A binder at this site on a NUDIX hydrolase from the Microgenomates group faces a mixed chemical problem. An exposed strand edge offers backbone hydrogen bonds, the neighbouring surface carries nonpolar side chains that water solvates poorly, and charges of both signs lie close by. The starting design, an 80-residue minibinder, meets the edge with a strand of its own and covers the adjoining surface with its second and third helices.

Target sequence: MFTIGVFAIILNKHIQILLSHRNDMDTWNLPGGGMKPYETPINALIREVKEETGLTVTINKIVALNSKPQDSEIVLTFLCEIKKGKVKLSDEADEHRWFSLKDLPLNTVPKQLERICFFFQNPEKVFLKIQNQSGTKDLLKTGKLEILNKKLLKKYLG

Starting binder: MDLKELIEKVYEKVKTGKENIVFEVDSDDIDWDSWAGEIFGYIMQIYGGNDGKIPDFSKFSDSQKEQIKEILKLLLKALD

In silico complex, binder last:
């Protein structure tokens, strides 16, 4: 199946990142979702962020383009700015919370944690990555999620 | 601009803008025949300094081709 996912790094005035906690497993993720047919990436991102968080955002730039070719998947990550609105819960998330870089939860989706860390270390660059990493659900079930995330944080933040 | 022209512009920008890109690969076993593999593989061949083959887009829907164009435009803008 062909899929394109779009996800948002949304910063507030204190340079904190908005993450959403899932209602179906104990993980934090970036707001976002799948593109619909004929939808542009920018329109898909604005729609998904509004649906999930209640925020209206503008797109600043692309941060990352990632692929898992075996799954016919491309994921785009964008730096976004809040245009208007207040954070609201959705059916998919039981909490939204702002985190500083150093306080990012160890149960963050690892591929997204990596993209966030990349952005803060290399804000002027684009991250292109072909990935074959285990899914977040499997990492959580096997107890490897936090271990992987500690490794990622050490790689990027020292 | 058609898809071929857009790909050629991305080719030149990637070739000249390598310092603005960090490229990583997690696996040696990549399915380059998948939709994502053909698009991403083309960009990666250019990044690696090889003459990439333009993908065979006949297997993509009109919706997919338009979405590919929008992705390439975003990448071009990011490499300015």
């Amino acid at each position: 199946m062909f899929t394109i996912g779009v996800f948002a790094i949304i910063l507030n005035k204190h340079i904190q990142i908005l993450l959403s906690h899932r209602n179906d497993m104990d993980t934090w993720n970036l707001p976002g979702g799948g593109m619909k047919p004929y939808e542009t990436p920018i329109n898909a991102l604005i729609r998904e962020v509004k649906e999930e968080t209640g925020l209206t955002v503008t797109i600043n730039k692309i941060v990352a383009l990632n692929s898992k070719p075996q799954d016919s998947e491309i994921v785009l990550t964008f730096l976004c700015e809040i245009k208007k609105g207040k954070v609201k819960l959705s059916d998919e998330a039981d909490e939204h919370r702002w985190f500083s870089l150093k306080d990012l939860p160890l149960n963050t989706v690892p591929k997204q944690l990596e993209r966030i860390c990349f952005f803060f270390q290399n804000p002027e660059k684009v991250f292109l990555k072909i990935q074959n990493q285990s899914g977040t659900k499997d990492l959580l079930k096997t107890g490897k999620l936090e271990i992987l995330n500690k490794k990622l944080l050490k790689k990027y933040l020292g | 601009m058609d898809l071929k022209e857009l790909i050629e512009k991305v080719y030149e920008k990637v070739k000249t803008g390598k310092e603005n890109i960090v490229f990583e690969v997690d696996s040696d076993d990549i399915d380059w025949d998948s939709w994502a593999g053909e698009i991403f593989g083309y960009i990666m061949q250019i990044y690696g300094g090889n003459d990439g083959k333009i993908p065979d887009f006949s297997k993509f829907s009109d919706s997919q081709k338009e979405q590919i164009k929008e992705i390439l435009k975003l990448l071009l803008k990011a490499l300015d």

All structures and outcomes here come from computation, and none from an assay. Each mutant is made from, and compared with, the parent sequence, meaning the best design so far.

## Mutant 1: W35F+Y42L

In the binder's second helix, Trp35 rests on target Phe2 and Ile74, while Tyr42 has no steady contact. Predicted binding goes down with W35F+Y42L. Phe35 keeps both partners and Leu42 finds none, but the binder's strand loses its packing on target Phe127. The two edits cannot be judged separately here.

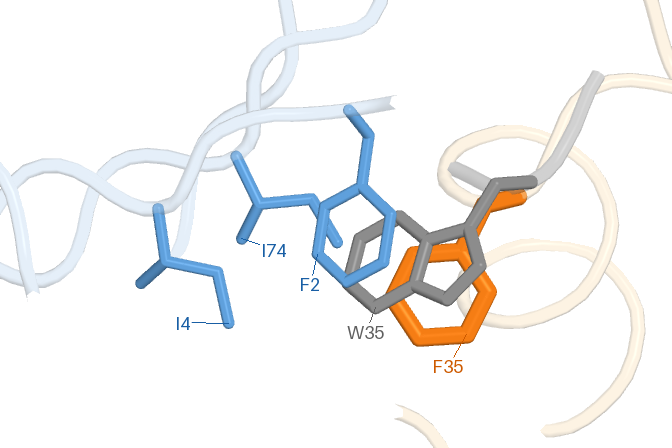
W35F beside target Phe2, Ile4 and Ile74, with the old side chain gray, the new one orange and target residues blue. Throughout, dashed lines are the polar contacts of just the one model drawn; some don't hold up in repeat predictions, and the text doesn't count them.

## Mutant 2: V22I+Q67A

Binder Val22 pairs with the target's strand and touches its Phe118 and Phe127. Gln67, in the third helix, lies against target Ile4 and Met35 and hydrogen-bonds to the backbone of Lys36 and Glu39. The V22I+Q67A mutant looks like a far worse binder in the prediction. No reliable complex emerges. Isoleucine may crowd the strand, and alanine cannot supply glutamine's side-chain hydrogen bonds.

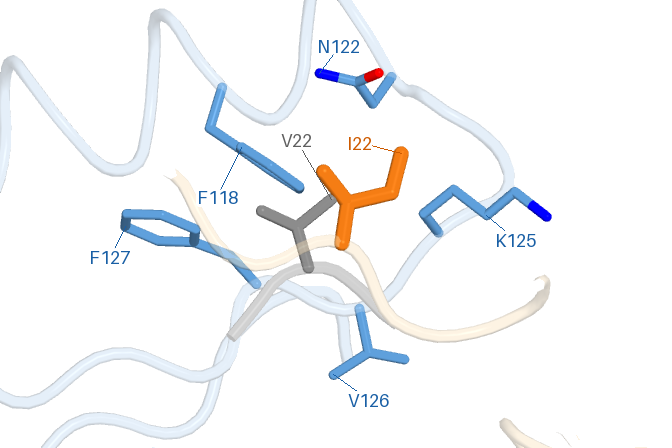
V22I with target Phe118, Val126 and Phe127.

## Mutant 3: W35F

This edit alone shrinks the binder ring that touches target Phe2 and Ile74. Next to the parent sequence, W35F is predicted to bind about equally well, and it is not kept. Phe35 makes no steady contact, so the larger ring seems dispensable in this background. Mutant 1's decline therefore probably involves Y42L, alone or in combination.

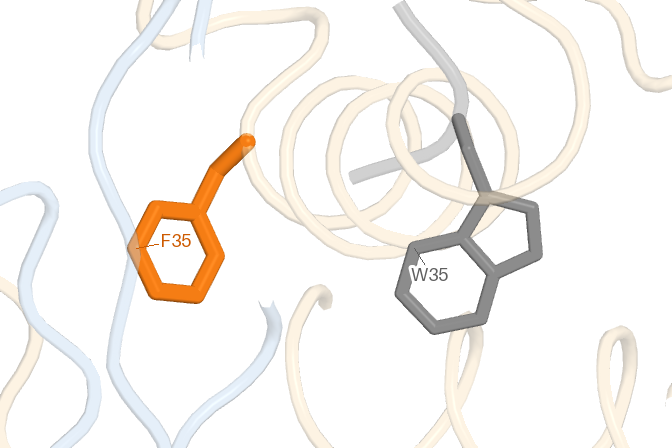
W35F, with the old binder laid onto the new pose and no target residue near enough to draw.

## Mutant 4: N20R+I71Y

Binder Asn20 makes a backbone hydrogen bond with target Val126, and Ile71, in the third helix, nestles against target Ile4 and Leu76. The computed effect of N20R+I71Y on affinity is severely detrimental. The binder's placement becomes uncertain. A bulky, polar-tipped tyrosine may not fit that aliphatic patch, though the arginine could also be responsible.

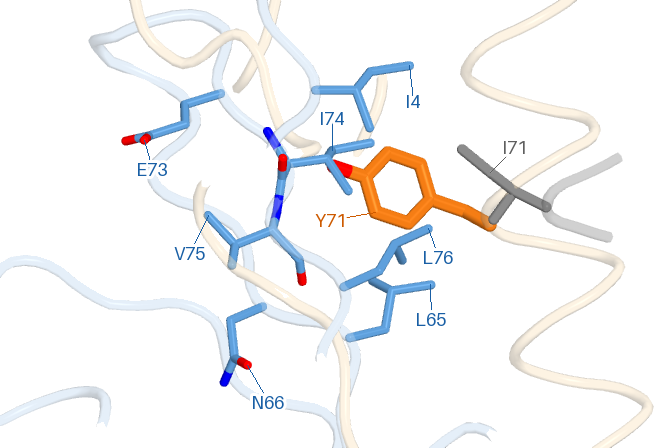
I71Y laid onto the earlier pose, near target Ile4, Ile74 and Leu76.

## Mutant 5: V25S+F60Y

Val25, in the binder's strand, touches target Ile130; Phe60, in a loop, has no steady partner. The binding outlook for V25S+F60Y is likely positive, and this mutant becomes the parent sequence. Ser25 still meets Ile130, and Tyr60 grazes target Phe2. Binder Ser34 and Trp35 now reach target Ser72, with Trp35 hydrogen-bonding to its backbone. The gain may come from this reseating, but neither edit can claim it alone.

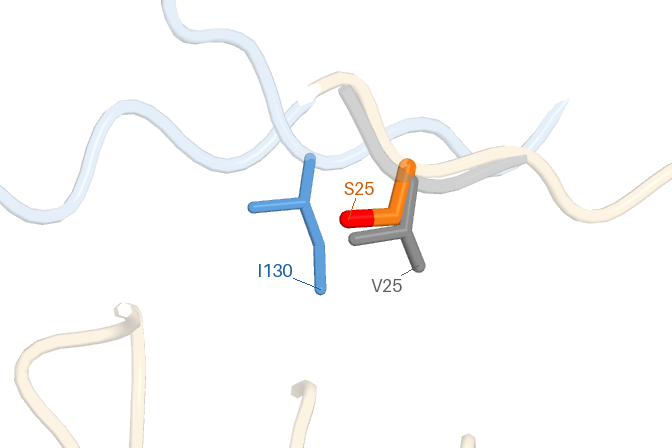
V25S beside target Ile130.

## Mutant 6: D31E+E70K

Binder Asp31, in a loop, brushes target Pro69, and Glu70, in the third helix, lies on target Thr40 and Pro41. With D31E+E70K, modelled binding drops steeply. No convincing pose is found. The charge reversal is chemically more drastic than the lengthened acid, but Glu70 has no salt bridge to lose, so the contacts leave the cause open.

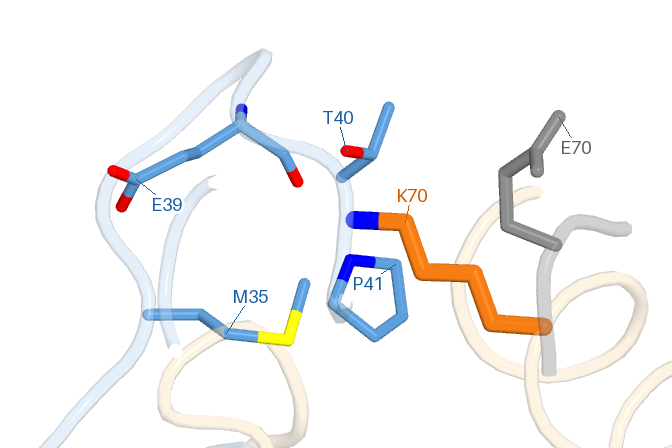
E70K laid onto the earlier pose, near target Glu39, Thr40 and Pro41.

## Mutant 7: E38N

Glu38, in the binder's second helix, makes no lasting target contact. The E38N mutant is expected to bind neither better nor worse, and the parent sequence stays. Asn38 is equally unengaged, and although nearby contacts shift, the charge here appears to matter little.

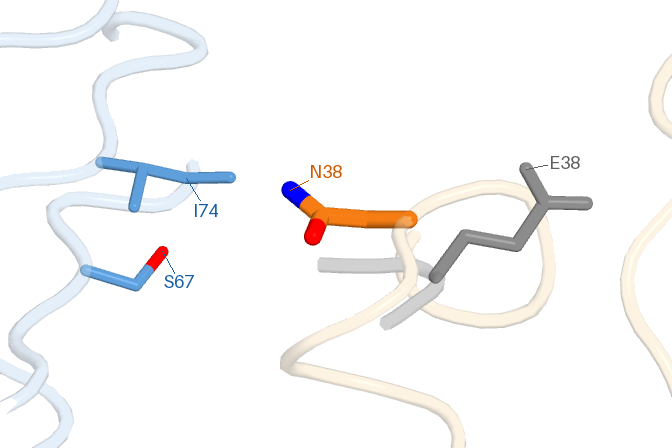
E38N with target Ser67 and Ile74.

## Mutant 8: D26Q+L74A

Just beyond the binder's strand, Asp26 forms a salt bridge with target Lys129 and backbone hydrogen bonds with Ile130 and Asn132. Binder Leu74, in the third helix, covers target Pro41, Ile42 and Phe78. Next to the parent sequence, D26Q+L74A is predicted to bind much worse. The complex cannot be modelled reliably, perhaps because a charge pair and a nonpolar anchor disappear together.

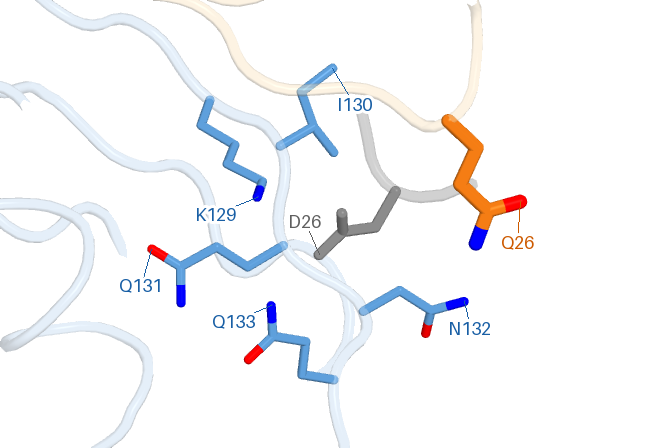
D26Q laid onto the earlier pose, near target Lys129, Ile130 and Asn132.

## Mutant 9: E24F+L75H

Glu24, in the binder's strand, forms salt bridges with target Lys129 and Lys155, touches Phe127 and sits near the like-charged Glu114. Binder Leu75, in the third helix, only skims target Val126. The expected effect of E24F+L75H on affinity is strongly detrimental. No dependable pose results. Phenylalanine cannot form salt bridges, and histidine may disturb the helix's packing.

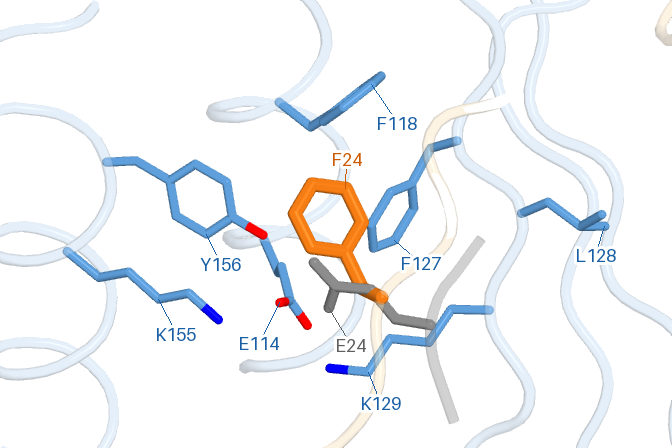
E24F among target Glu114, Phe127, Lys129 and Lys155.

## Mutant 10: D26S

Here only binder Asp26, the partner of target Lys129, Ile130 and Asn132, is replaced. The binding outlook for D26S is likely negative. Ser26 retains just a glancing contact with Asn132. Even the backbone bond to Ile130 goes, suggesting that aspartate helps hold this loop against the target.

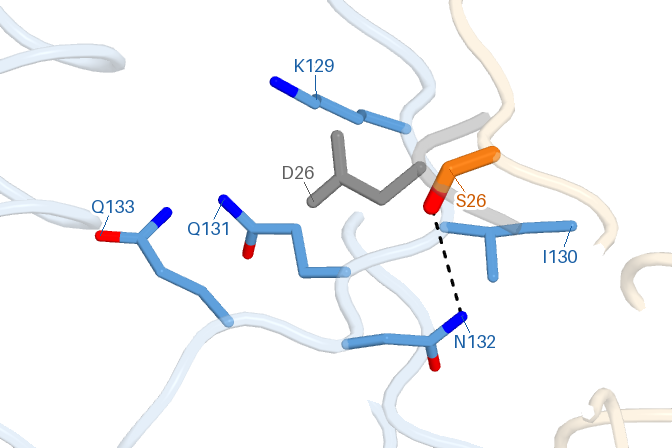
D26S beside target Lys129, Ile130 and Asn132.

## Mutant 11: D26Q+I43V

The edit at binder Asp26, which pairs with target Lys129, now accompanies one at Ile43, a second-helix residue grazing target Leu128. Computed binding goes down with D26Q+I43V. Gln26 touches Lys129 without the salt bridge or backbone bonds, and Val43 has no steady contact. This fits a preference for aspartate, while the milder decline hints that L74A contributes in mutant 8.

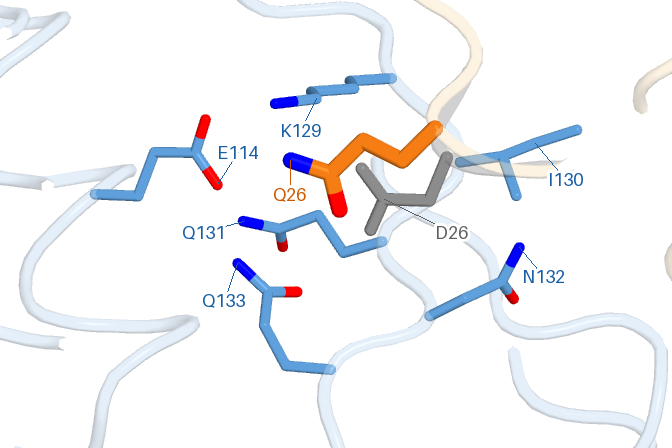
D26Q with target Glu114, Lys129 and Asn132.

## Mutant 12: S27D+F40K

Binder Ser27, in a loop, touches target Asn132. Phe40, in the second helix, spans a patch that includes target Leu65, Ser67, Ile74, Leu128 and Ile130. In the model, S27D+F40K looks like a worse binder than the parent sequence. Neither new residue holds a contact, and binder Tyr42 moves onto Leu65 and Leu128. The cost of burying lysine's charge is a plausible cause, though S27D may contribute.

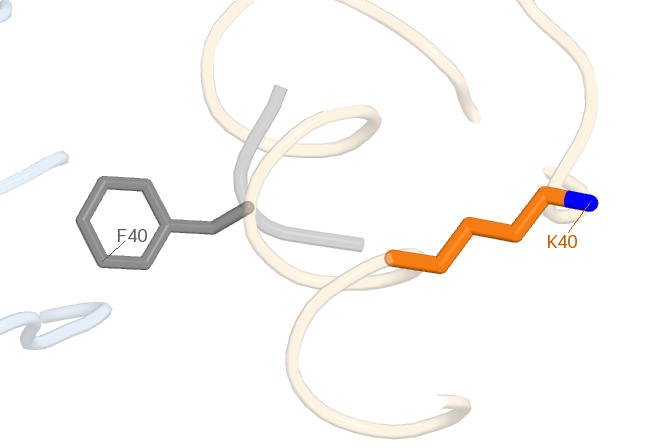
F40K, with the old binder laid onto the new pose and no target residue near enough to draw.

## Mutant 13: E19L

Glu19, in the binder's first helix, makes slight contact with target Lys125. Next to the parent sequence, E19L is predicted to bind worse. Leu19 has no steady partner, and binder contacts with target Phe127 and Ser72 lapse. Lost attraction to the lysine may matter, but so faint a contact explains little.

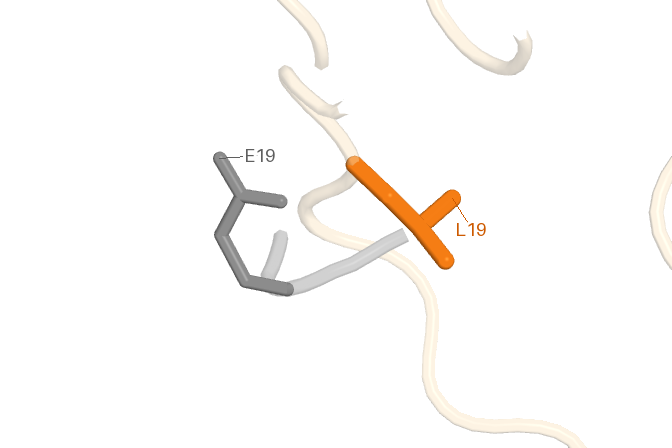
E19L, with the old binder laid onto the new pose and no target residue near enough to draw.

## Mutant 14: Q64Y+L75K

In the binder's third helix, Gln64 rests on target Phe2 and Leu75 brushes target Val126. The modelled effect of Q64Y+L75K on affinity is severely detrimental. The binder finds no trustworthy placement. As in mutant 9, a polar residue replaces Leu75, which may support the binder's fold, but crowding by tyrosine is also possible.

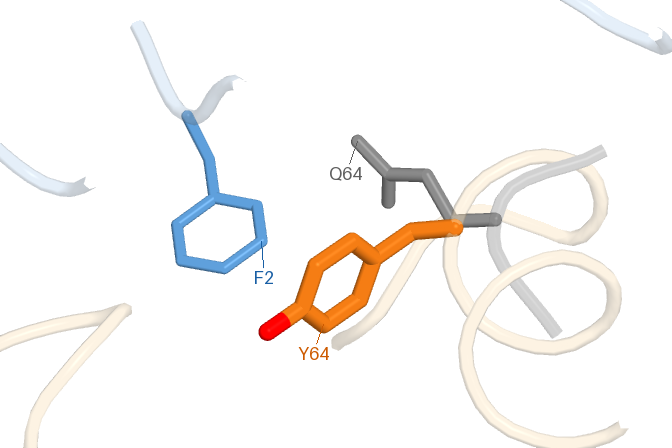
Q64Y beside target Phe2.

## Mutant 15: E24S

This edit shortens binder Glu24, which bridges target Lys129 and Lys155. The binding outlook for E24S is likely negative. Ser24 preserves the backbone bonds to target Leu128 and Ile130 but loses both salt bridges and the Phe127 contact. Together these apparently outweigh any repulsion from target Glu114.

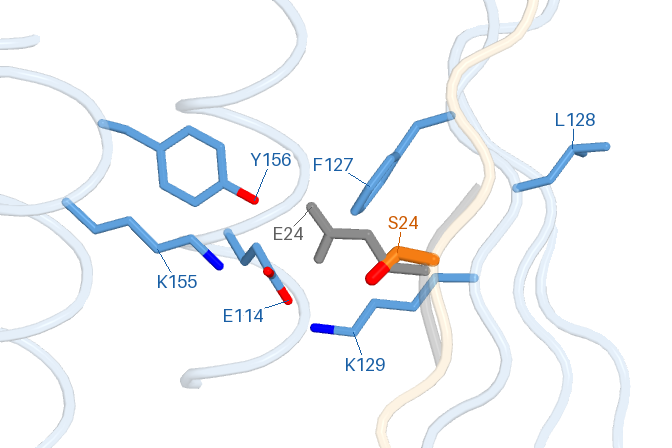
E24S among target Glu114, Phe127, Lys129 and Lys155.

## Mutant 16: I21Q+A36E

Ile21, in the binder's strand, lies on target Leu128. Ala36, in the second helix, sits against target Ser72, Glu73 and Ile74, its backbone hydrogen-bonded to Ser67. Predicted binding falls with I21Q+A36E. Gln21 only grazes target Lys125, Glu36 loses contact, and the strand's bonds to target Val126 go. Glutamine probably suits the leucine poorly, and glutamate may be too large or too acidic beside Glu73.

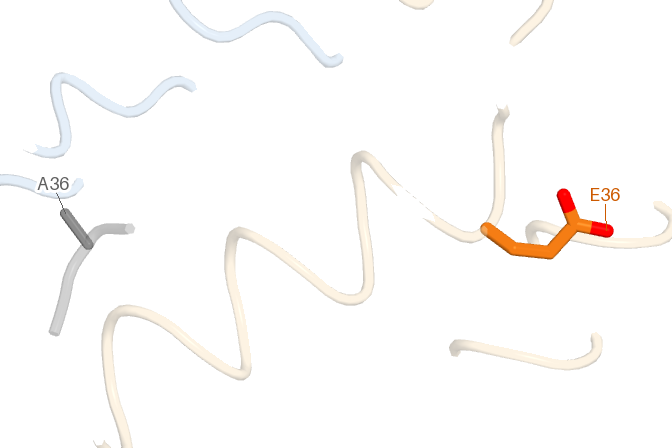
A36E, with the old binder laid onto the new pose and no target residue near enough to draw.

## Mutant 17: F40M

Binder Phe40 covers the patch around target Leu65, Ile74, Leu128 and Ile130. The F40M mutant looks like a better binder in the prediction and becomes the parent sequence. Met40 keeps target Leu65, Ser67, Leu128 and Ile130, and binder Met44 now reaches Ile130 too. A flexible chain may fit more closely than a rigid ring, provided that, unlike lysine, it is uncharged.

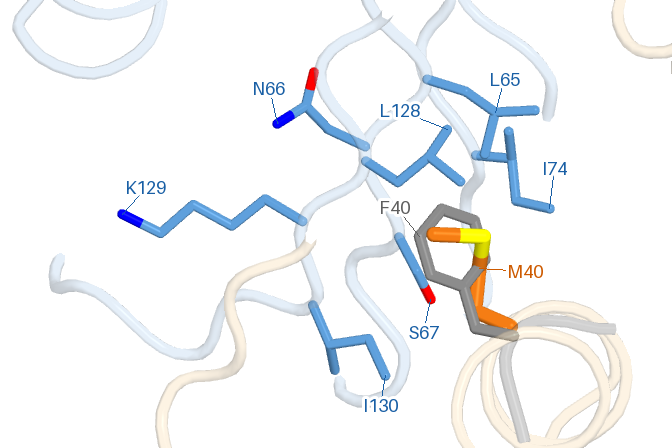
F40M against target Leu65, Ser67, Leu128 and Ile130.

## Mutant 18: F23K+A78I

Phe23, in the binder's strand, covers target Leu128 and Ile130, while Ala78, in the third helix, skims target Ile62 and Val126. Next to the parent sequence, F23K+A78I is expected to bind far worse. Ile78 packs against Ile62, Val126 and Leu128, but Lys23 disengages and binder Asp26 loses its backbone bond to Ile130. Removing the ring may loosen the strand, or isoleucine may wedge the surfaces apart.

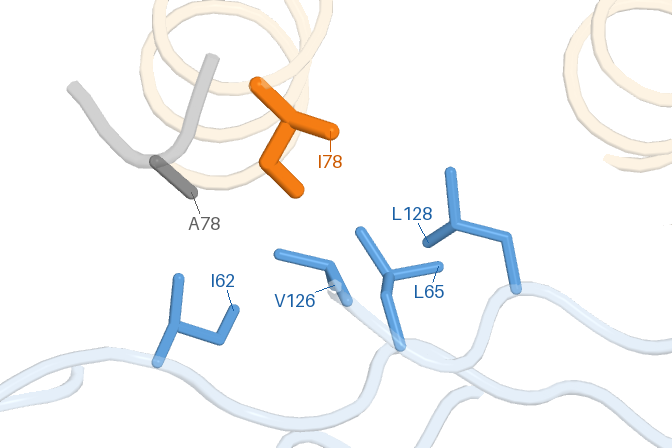
A78I with target Ile62, Leu65, Val126 and Leu128.

## Mutant 19: W35F

In the current parent sequence, binder Trp35 touches target Phe2, Ile4, Ser72 and Ile74 and hydrogen-bonds to the Ser72 backbone. The predicted effect of W35F on affinity is strongly detrimental. Phe35 keeps only Phe2 and Ile74, and it has no ring NH to donate. The same edit is neutral in mutant 3, where tryptophan has yet to engage Ile4 and Ser72, so its value appears to depend on how the helix is seated.

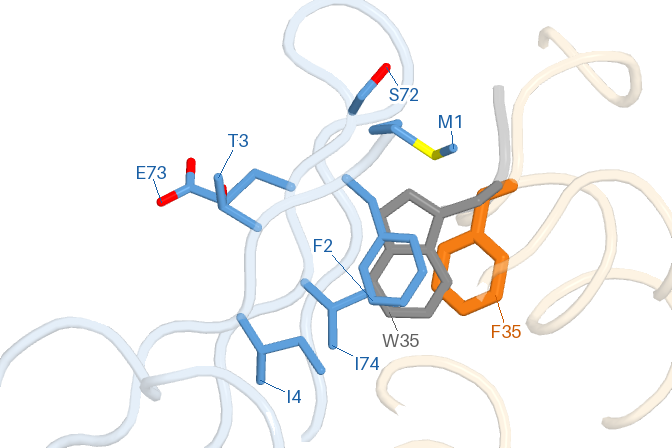
W35F among target Phe2, Ile4, Ser72 and Ile74.

## What the target asks of a binder

The best design overall is mutant 17, which carries V25S+F60Y+F40M and is predicted, with a confidently modelled interface, to bind far better than the starting design.

Final binder: MDLKELIEKVYEKVKTGKENIVFESDSDDIDWDSWAGEIMGYIMQIYGGNDGKIPDFSKYSDSQKEQIKEILKLLLKALD

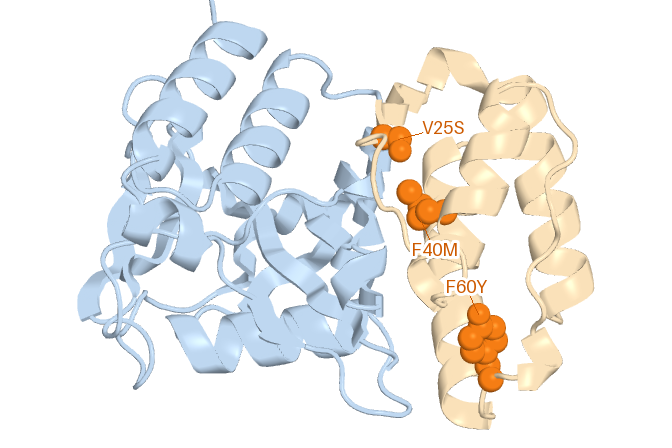
The final complex, with the target pale blue, the binder pale orange and side chains that differ from the start as orange spheres.

The predictions favor a binder strand paired with target Val126, Leu128 and Ile130, with nonpolar side chains at binder positions 21 to 23. They favor glutamate at 24, facing target Lys129 and Lys155, and aspartate at 26, although the latter's salt bridge is absent from the final model.

In the binder's second helix, they favor methionine at 40 over the target's aliphatic patch and, once the helix sits against target Ser72, tryptophan at 35. A small residue at 36 also seems to suit. In the third helix, Gln67 supplies hydrogen bonds to the target backbone, while Ile71 and Leu74 cover nonpolar surface; support for these, as for positions 21 to 23 and 36, comes only from paired edits.

The predictions argue against removing the acids at binder positions 19, 24 and 26 and, less certainly, against putting charge on nonpolar patches or polar residues at 75. Added bulk and extra local contacts do not guarantee better predicted binding, and an edit tolerated in one parent sequence needs testing again in the next.